Designing a minibinder against a hydrogenase nickel incorporation protein

The target, from Fervidicoccus fontis, has the sequence: MNMHEIAIAQGIIEAIKEKAFHEKISEVKVLFGELQNIDINIVMNYVTMTLESLNIKVKLSYEIREARFKCNKCGYEWSLSDVSLSEDEREMIHFMPEAVHTVVSCPNCKSSDFEVLDGKNVMMLVR

The starting binder, 64 residues long, is: MNEIEKILTILASLFFILKKYVKENGSDEAIEIIKEMMEYIGEIRTRLYFKAFFKNGDDNDLYI

A model of the two together, with the target as the first chain:
């Protein structure tokens, strides 16, 4: 059982229930940030099954958001494909994506002062 | 970087240091406990981020 994925799925369900209580919604798209490497099938299956049991009718879809970084010192931008991570580092980032700041530095100037522009969190769009 | 992001970054660095020490001193049981702690922190983080987005839920296009 993947406790982390289930917690994410539960959060999505609660957000959908809250929106549906206040307004009619027809579509939900889940944006999975690449950085955490969330098991999308586990999340989406759990969400689908739970919404069916609650008789909540929404069109579910998802997309993956590429992880993008920008150095605050030199302005260089890079992606997750430019980063080499160990298994231990990937595991830590999976639970705490902020850990990327402890193991990654700018490929251009080696500064540890960078921001994650996109691809960090799980988000959703509601229509 | 906001306050919770700074806290989580510091916490992650401490977990890396602790895990290295435990590996070097040969405690398999302590390594498993460290992994369990990381998993619970991940759950707490997930719940905090959802709560923050609910409080700022004026944006119908983006949630969590």
């Amino acid at each position: 059982m993947n406790m982390h994925e289930i917690a994410i799925a539960q959060g999505i369900i609660e957000a959908i229930k809250e929106k549906a209580f206040h307004e009619k919604i027809s579509e939900v798209k889940v944006l999975f940030g690449e950085l955490q490497n969330i098991d999308i099938n586990i999340v989406m299956n759990y969400v689908t099954m739970t919404l069916e049991s609650l008789n909540i009718k929404v069109k579910l879809s998802y997309e993956i958001r590429e992880a993008r970084f920008k150095c605050n010192k030199c302005g260089y931008e890079w992606s997750l494909s430019d980063v080499s991570l160990s298994e231990d580092e990937r595991e830590m980032i999976h639970f705490m994506p902020e850990a990327v700041h402890t193991v990654v530095s700018c490929p251009n100037c080696k500064s540890s002062d960078f921001e994650v522009l996109d691809g960090k969190n799980v988000m959703m769009l509601v229509r | 970087m906001n306050e919770i992001e700074k806290i989580l970054t510091i916490l992650a660095s401490l977990f890396f240091i602790l895990k290295k020490y435990v590996k070097e001193n040969g405690s398999d049981e302590a390594i498993e406990i460290i992994k369990e702690m990381m998993e619970y922190i991940g759950e707490i983080r997930t719940r905090l981020y959802f709560k923050a987005f609910f409080k700022n839920g004026d944006d119908n296009d983006l949630y969590i």

The site has two main parts. The binder's first helix lies along target residues D88 to V103, including M92, M96 and E98. Its second helix reaches that stretch too and continues along the target helix running from M3 to E18. All structures and binding effects here are computed, with no experimental measurement behind them. Each candidate is compared with the parent sequence, the best design up to that point.

Q: Binder L8, in the first helix, rests against target E98. What follows from swapping L to E at position 8?

A: Predicted binding is sharply reduced, and no reliable bound arrangement emerges. The swap probably costs a nonpolar contact while setting one negative charge beside another.

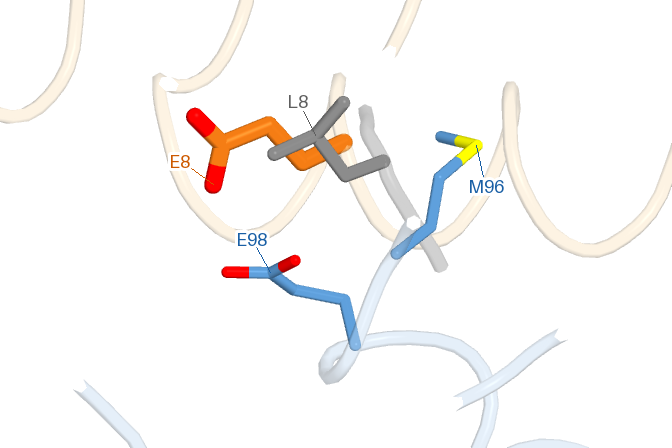
L to E at binder position 8 near target M96 and E98, with the old side chain gray, the new one orange and target residues blue. The close-ups each come from a single predicted structure, whose polar contacts are dashed; the text goes by what most predictions agree on, which may be fewer bonds.

Q: In the binder's tail, Y63 only grazes target M123. What does Y to K at position 63 do?

A: Predicted affinity increases, and this becomes the parent sequence. K63 lies against target N121 and M123, while binder L62 gains target I12 and M124, and binder L8 gains target M96. The flexible lysine may let the tail settle more closely.

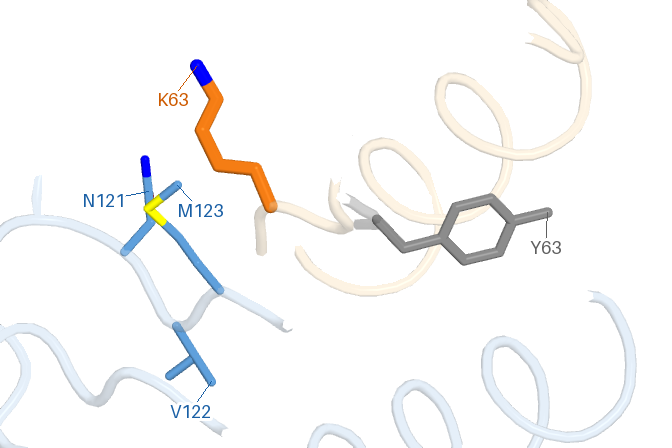
Y to K at binder position 63, with the old binder overlaid on the new pose, beside target N121, V122 and M123.

Q: Binder F54, in the second helix, covers target E14, A15 and E18. How does F to L at position 54 fare?

A: Predicted binding is essentially unchanged, so the parent sequence stays. L54 reaches only target E18, but binder F50 picks up target A15, which may compensate for the smaller side chain.

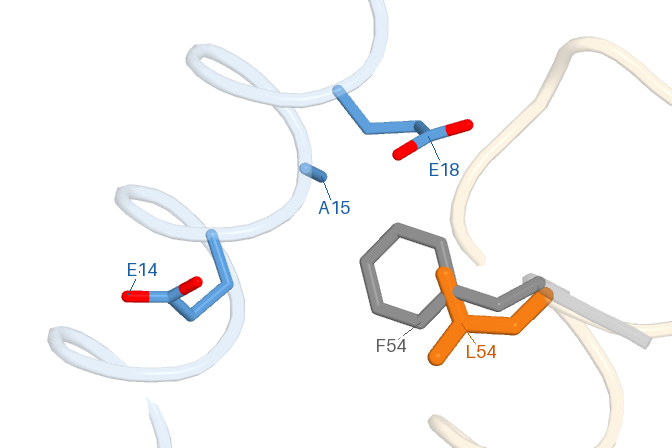
F to L at binder position 54, with target E14, A15 and E18.

Q: Binder L8 touches target M96 and E98, and binder D61 brushes target M124 and L125. Binder L62 contacts target I12, A15 and M124, pairing backbones with the last. What if we combine L to N at position 8, D to M at position 61 and L to E at position 62?

A: Computed binding goes down steeply, leaving no trustworthy pose. Making two interface leucines polar is a plausible cause, though the three effects cannot be separated.

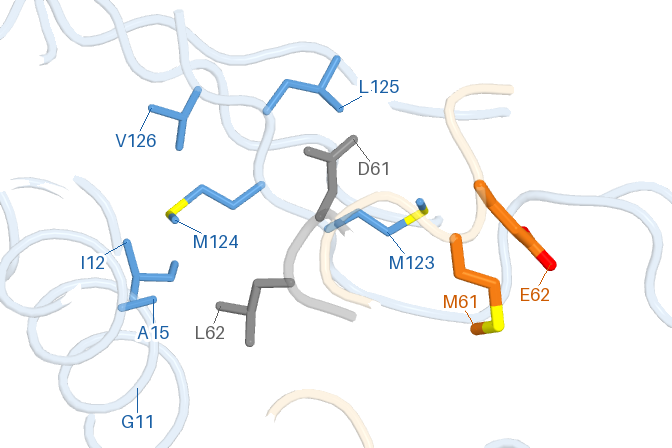
D to M at binder position 61 and L to E at position 62, overlaid on the earlier pose, near target I12, A15, M124 and L125.

Q: Binder M38 sits on target E91, M92 and F95, and binder T46 on target A7 and I8. Binder I64 touches target I8 and pairs backbones with target V122. What about M to I at position 38, T to V at position 46 and I to L at position 64?

A: Predicted binding is improved, and all three swaps carry forward. I38 keeps target M92 and F95, while V46 meets the same nonpolar partners without threonine's hydroxyl. L64 retains its contacts, adds target G11, and hydrogen bonds through its backbone to target Q36 and N121. A better nonpolar fit seems likely, but no single swap can take the credit.

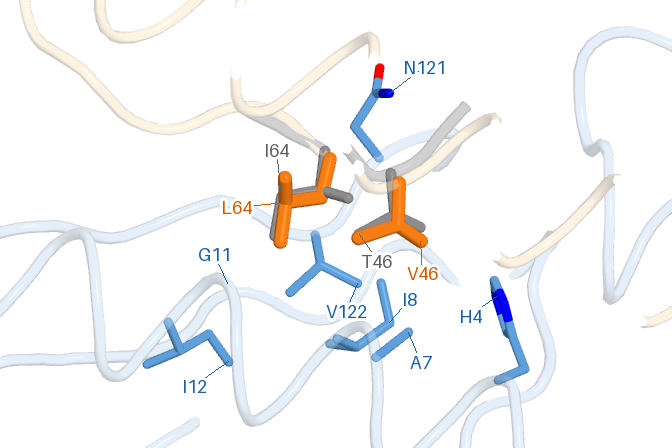
T to V at binder position 46 and I to L at position 64, near target A7, I8, G11, N121 and V122.

Q: Binder L62 lies against target I12, A15 and M124. What is the effect of L to K at position 62?

A: Computed binding holds about level, and the swap is not kept. K62 just skims target M124. Contacts gained elsewhere, including a hydrogen bond from binder R45 to target N121, may offset the lost packing.

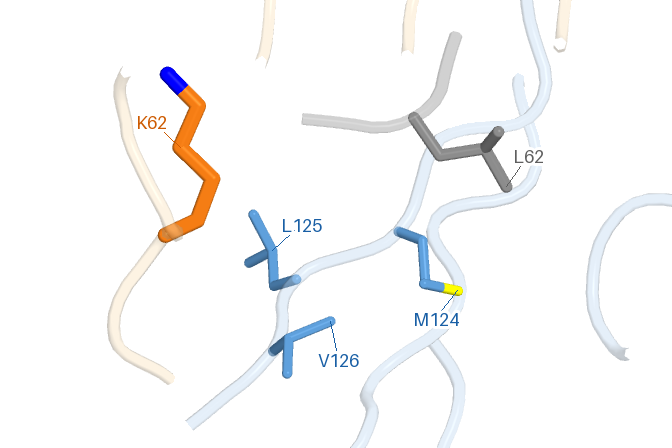
L to K at binder position 62, with the old binder overlaid on the new pose, near target M124, L125 and V126.

Q: Binder A12, in the first helix, touches target A99. What happens with A to G at position 12?

A: Predicted affinity hardly moves, and alanine stays. G12 has only faint contact with target M92, M96 and A99. Binder T9 gains a hydrogen bond to the backbone of target E98, perhaps balancing the missing methyl group.

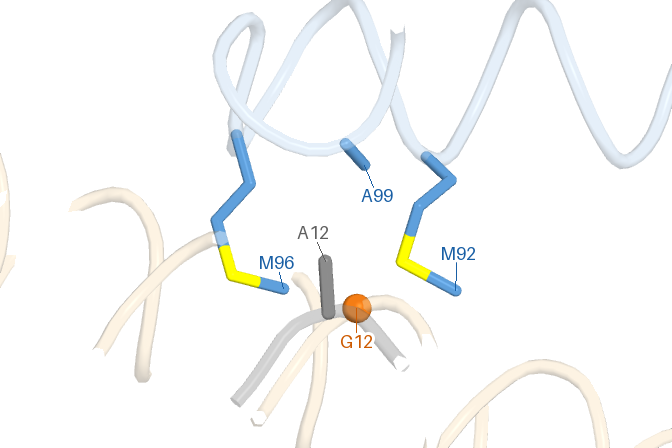
A to G at binder position 12, with target M92, M96 and A99.

Q: Binder F53, in the second helix, leans on target A15, E18 and K19. Where does F to K at position 53 lead?

A: Predicted affinity decreases greatly. K53 finds no lasting partner, and binder E5, L8 and A12 lose contacts far away. The ring probably steadies this end of the interface, whereas lysine offers less nonpolar surface and may be repelled by target K19.

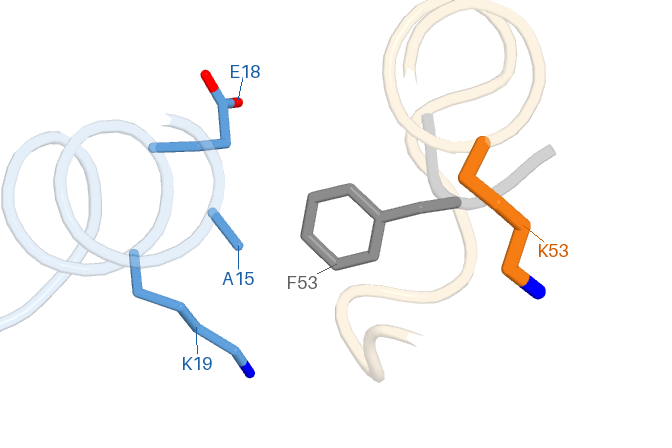
F to K at binder position 53, with target A15, E18 and K19.

Q: Binder K19 forms salt bridges with target D88 and E91. Binder E39 touches target F95, close to the like charge of target E91, and binder E43 touches target M3. What comes of K to R at position 19, E to W at position 39 and E to M at position 43?

A: There is a large drop in predicted binding, with no dependable pose to inspect. Arginine preserves the charge and tryptophan might crowd target F95, but the cause remains unresolved.

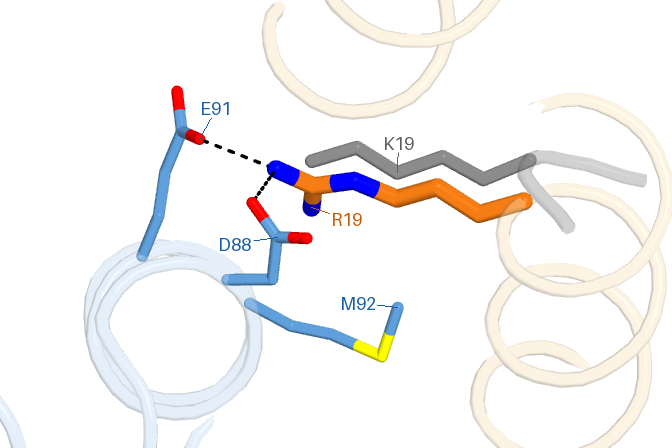
K to R at binder position 19, with target D88, E91 and M92.

Q: Binder G42, in the second helix, makes slight contact with target H4 and F95. What would you expect from G to I at position 42?

A: Computed binding goes down by a wide margin. I42 does press on both residues, yet binder I38 loses target M92, and binder E5 and K19 lose packing too. The branched side chain probably acts as a wedge where glycine allows a close approach.

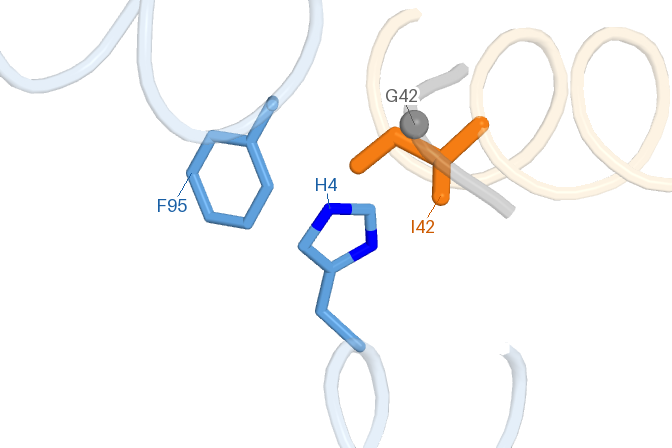
G to I at binder position 42, with target H4 and F95.

Q: Next door, binder I41 rests on target M96. How does I to T at position 41 compare?

A: Computed binding goes up, giving a new parent sequence. T41 still touches target M96, which binder F15 now reaches too. Binder M1 gains target H101, and binder T9 hydrogen bonds to the backbone of target E98. The smaller side chain may let the first helix settle, though its own contact does not explain the gain.

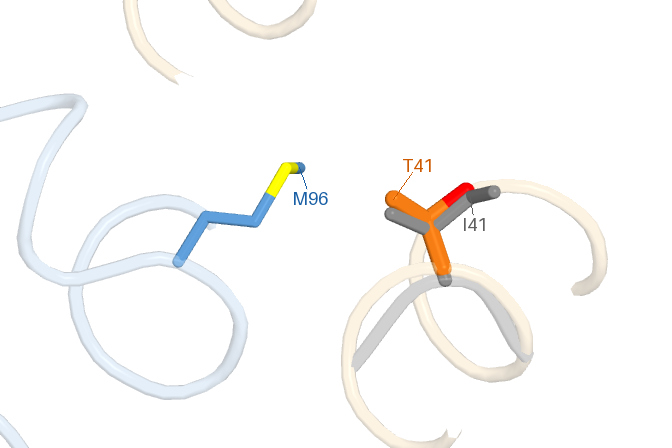
I to T at binder position 41, with target M96.

Q: Binder T9 has that hydrogen bond, binder A12 now touches target M92 and A99, and binder D59 has no regular target partner. What results from T to L at position 9, A to G at position 12 and D to K at position 59?

A: Predicted binding is reduced. L9 trades the hydrogen bond for contact with target H101 and T102, G12 makes only glancing contacts, and K59 stays unengaged. Either change in the first helix could be responsible.

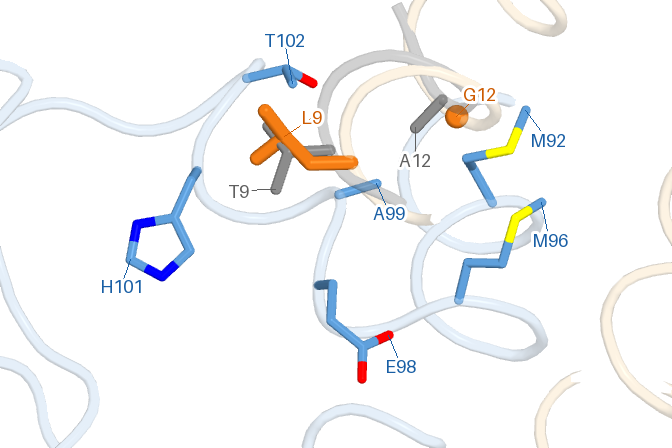
T to L at binder position 9 and A to G at position 12, near target M92, E98, A99, H101 and T102.

Q: Binder F53 currently contacts target A15 and K19. What does F to Y at position 53 bring?

A: Predicted binding is roughly unchanged, and phenylalanine remains. Y53 keeps target A15 but loses target K19. Set beside the lysine result, this suggests that an aromatic ring suits the position, with or without a hydroxyl.

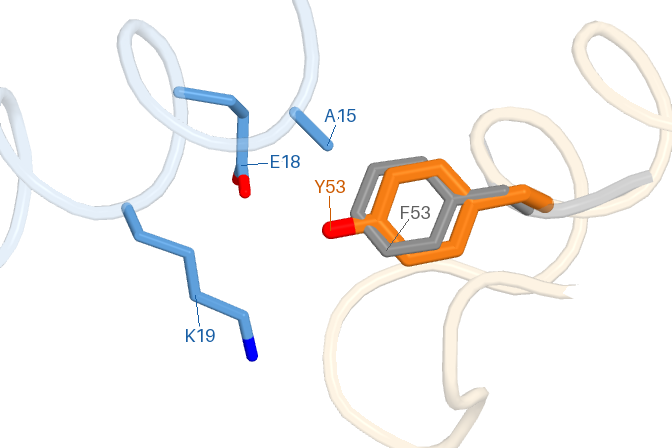
F to Y at binder position 53, with target A15, E18 and K19.

Q: Binder L8 still sits against target M96 and E98. What about L to F at position 8?

A: Predicted affinity stays about the same, so leucine is retained. F8 keeps both partners, although binder T9 loses its hydrogen bond. Given the earlier glutamate and asparagine candidates, nonpolar character seems to matter more than exact shape.

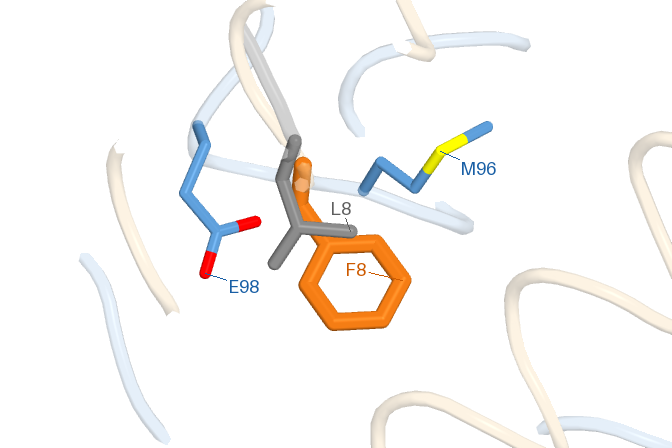
L to F at binder position 8, with target M96 and E98.

Q: Besides L8 on target M96 and E98, the binder has K35 grazing target E91 and N60 grazing target K19. How do L to F at position 8, K to R at position 35 and N to D at position 60 work together?

A: Computed binding shows no real change, and the parent sequence stands. F8 keeps its partners, R35 forms a salt bridge with target E91, and D60 remains marginal. The new bridge may add little because water competes for exposed charges.

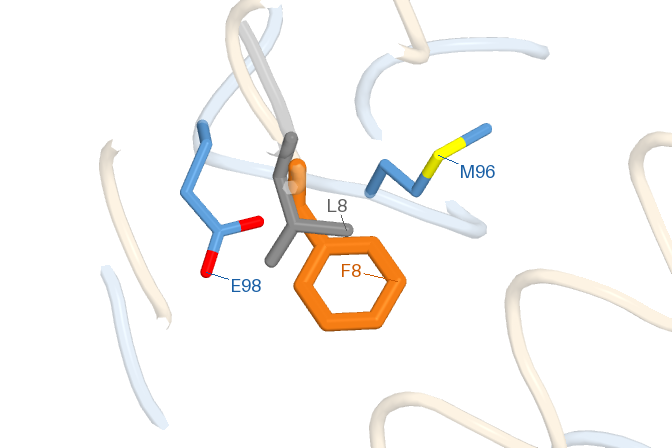
L to F at binder position 8 in the combined candidate, with target M96 and E98.

Q: Binder A12 touches target M92 and A99 in the parent sequence that carries T41. What does A to G at position 12 do alone here?

A: Predicted affinity decreases. G12 again only brushes target M92, M96 and A99. Earlier, this swap came with a new hydrogen bond from binder T9; this parent sequence already has it, so there may be little to offset the lost packing. Glycine could therefore also account for the decline when positions 9 and 59 changed with it.

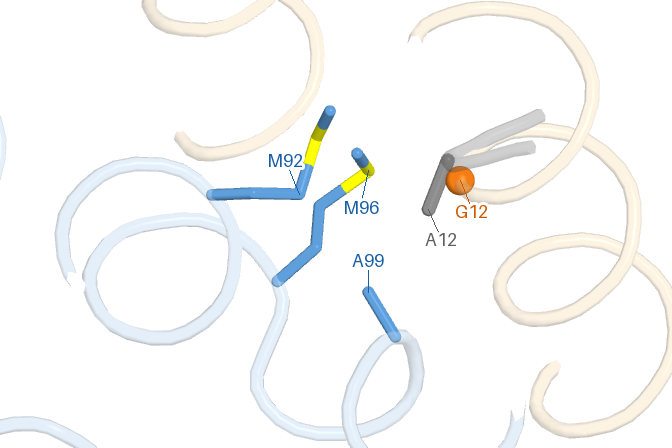
A to G at binder position 12 in the T41 background, with target M92, M96 and A99.

The best design overall carries I38, T41, V46, K63 and L64. Its predicted binding is greatly improved over the start, and its interface is modelled with confidence. Its sequence is: MNEIEKILTILASLFFILKKYVKENGSDEAIEIIKEMIEYTGEIRVRLYFKAFFKNGDDNDLKL

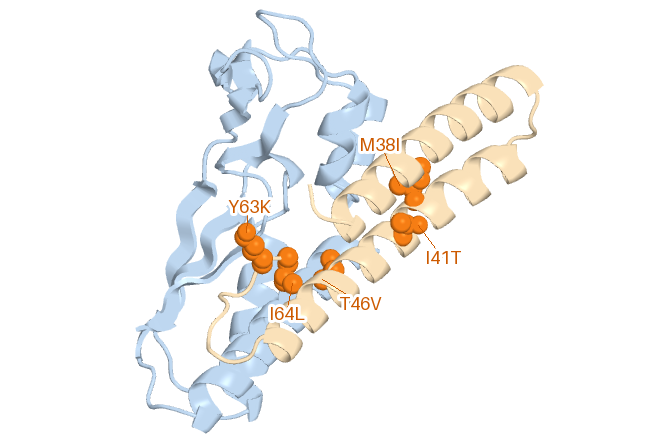
The final complex, with the target pale blue, the binder pale orange and side chains that differ from the start as orange spheres.

What does this target want? The predictions favor nonpolar cover for target M92, F95, M96 and A99, supplied by leucine or phenylalanine at binder position 8, alanine at 12, and binder F15, F16 and I38. Along the target's first helix, they favor an aromatic ring at binder position 53, with binder V46 and F50 also in contact. Close fits appear to need modest side chains: glycine at binder position 42 and threonine at 41.

In the binder's tail, the favored design has K63 against target N121 and M123, and L64 pairing backbones with target V122. Around the edges, binder K19 and K23 meet target D88, binder R45 meets target E98, and binder E5 meets target K120, though none of these salt bridges is tested alone. Binder positions 54 and 62 seem more forgiving. The predictions argue against glutamate at binder position 8, lysine at 53, bulk at 42 and, once T41 is present, glycine at 12.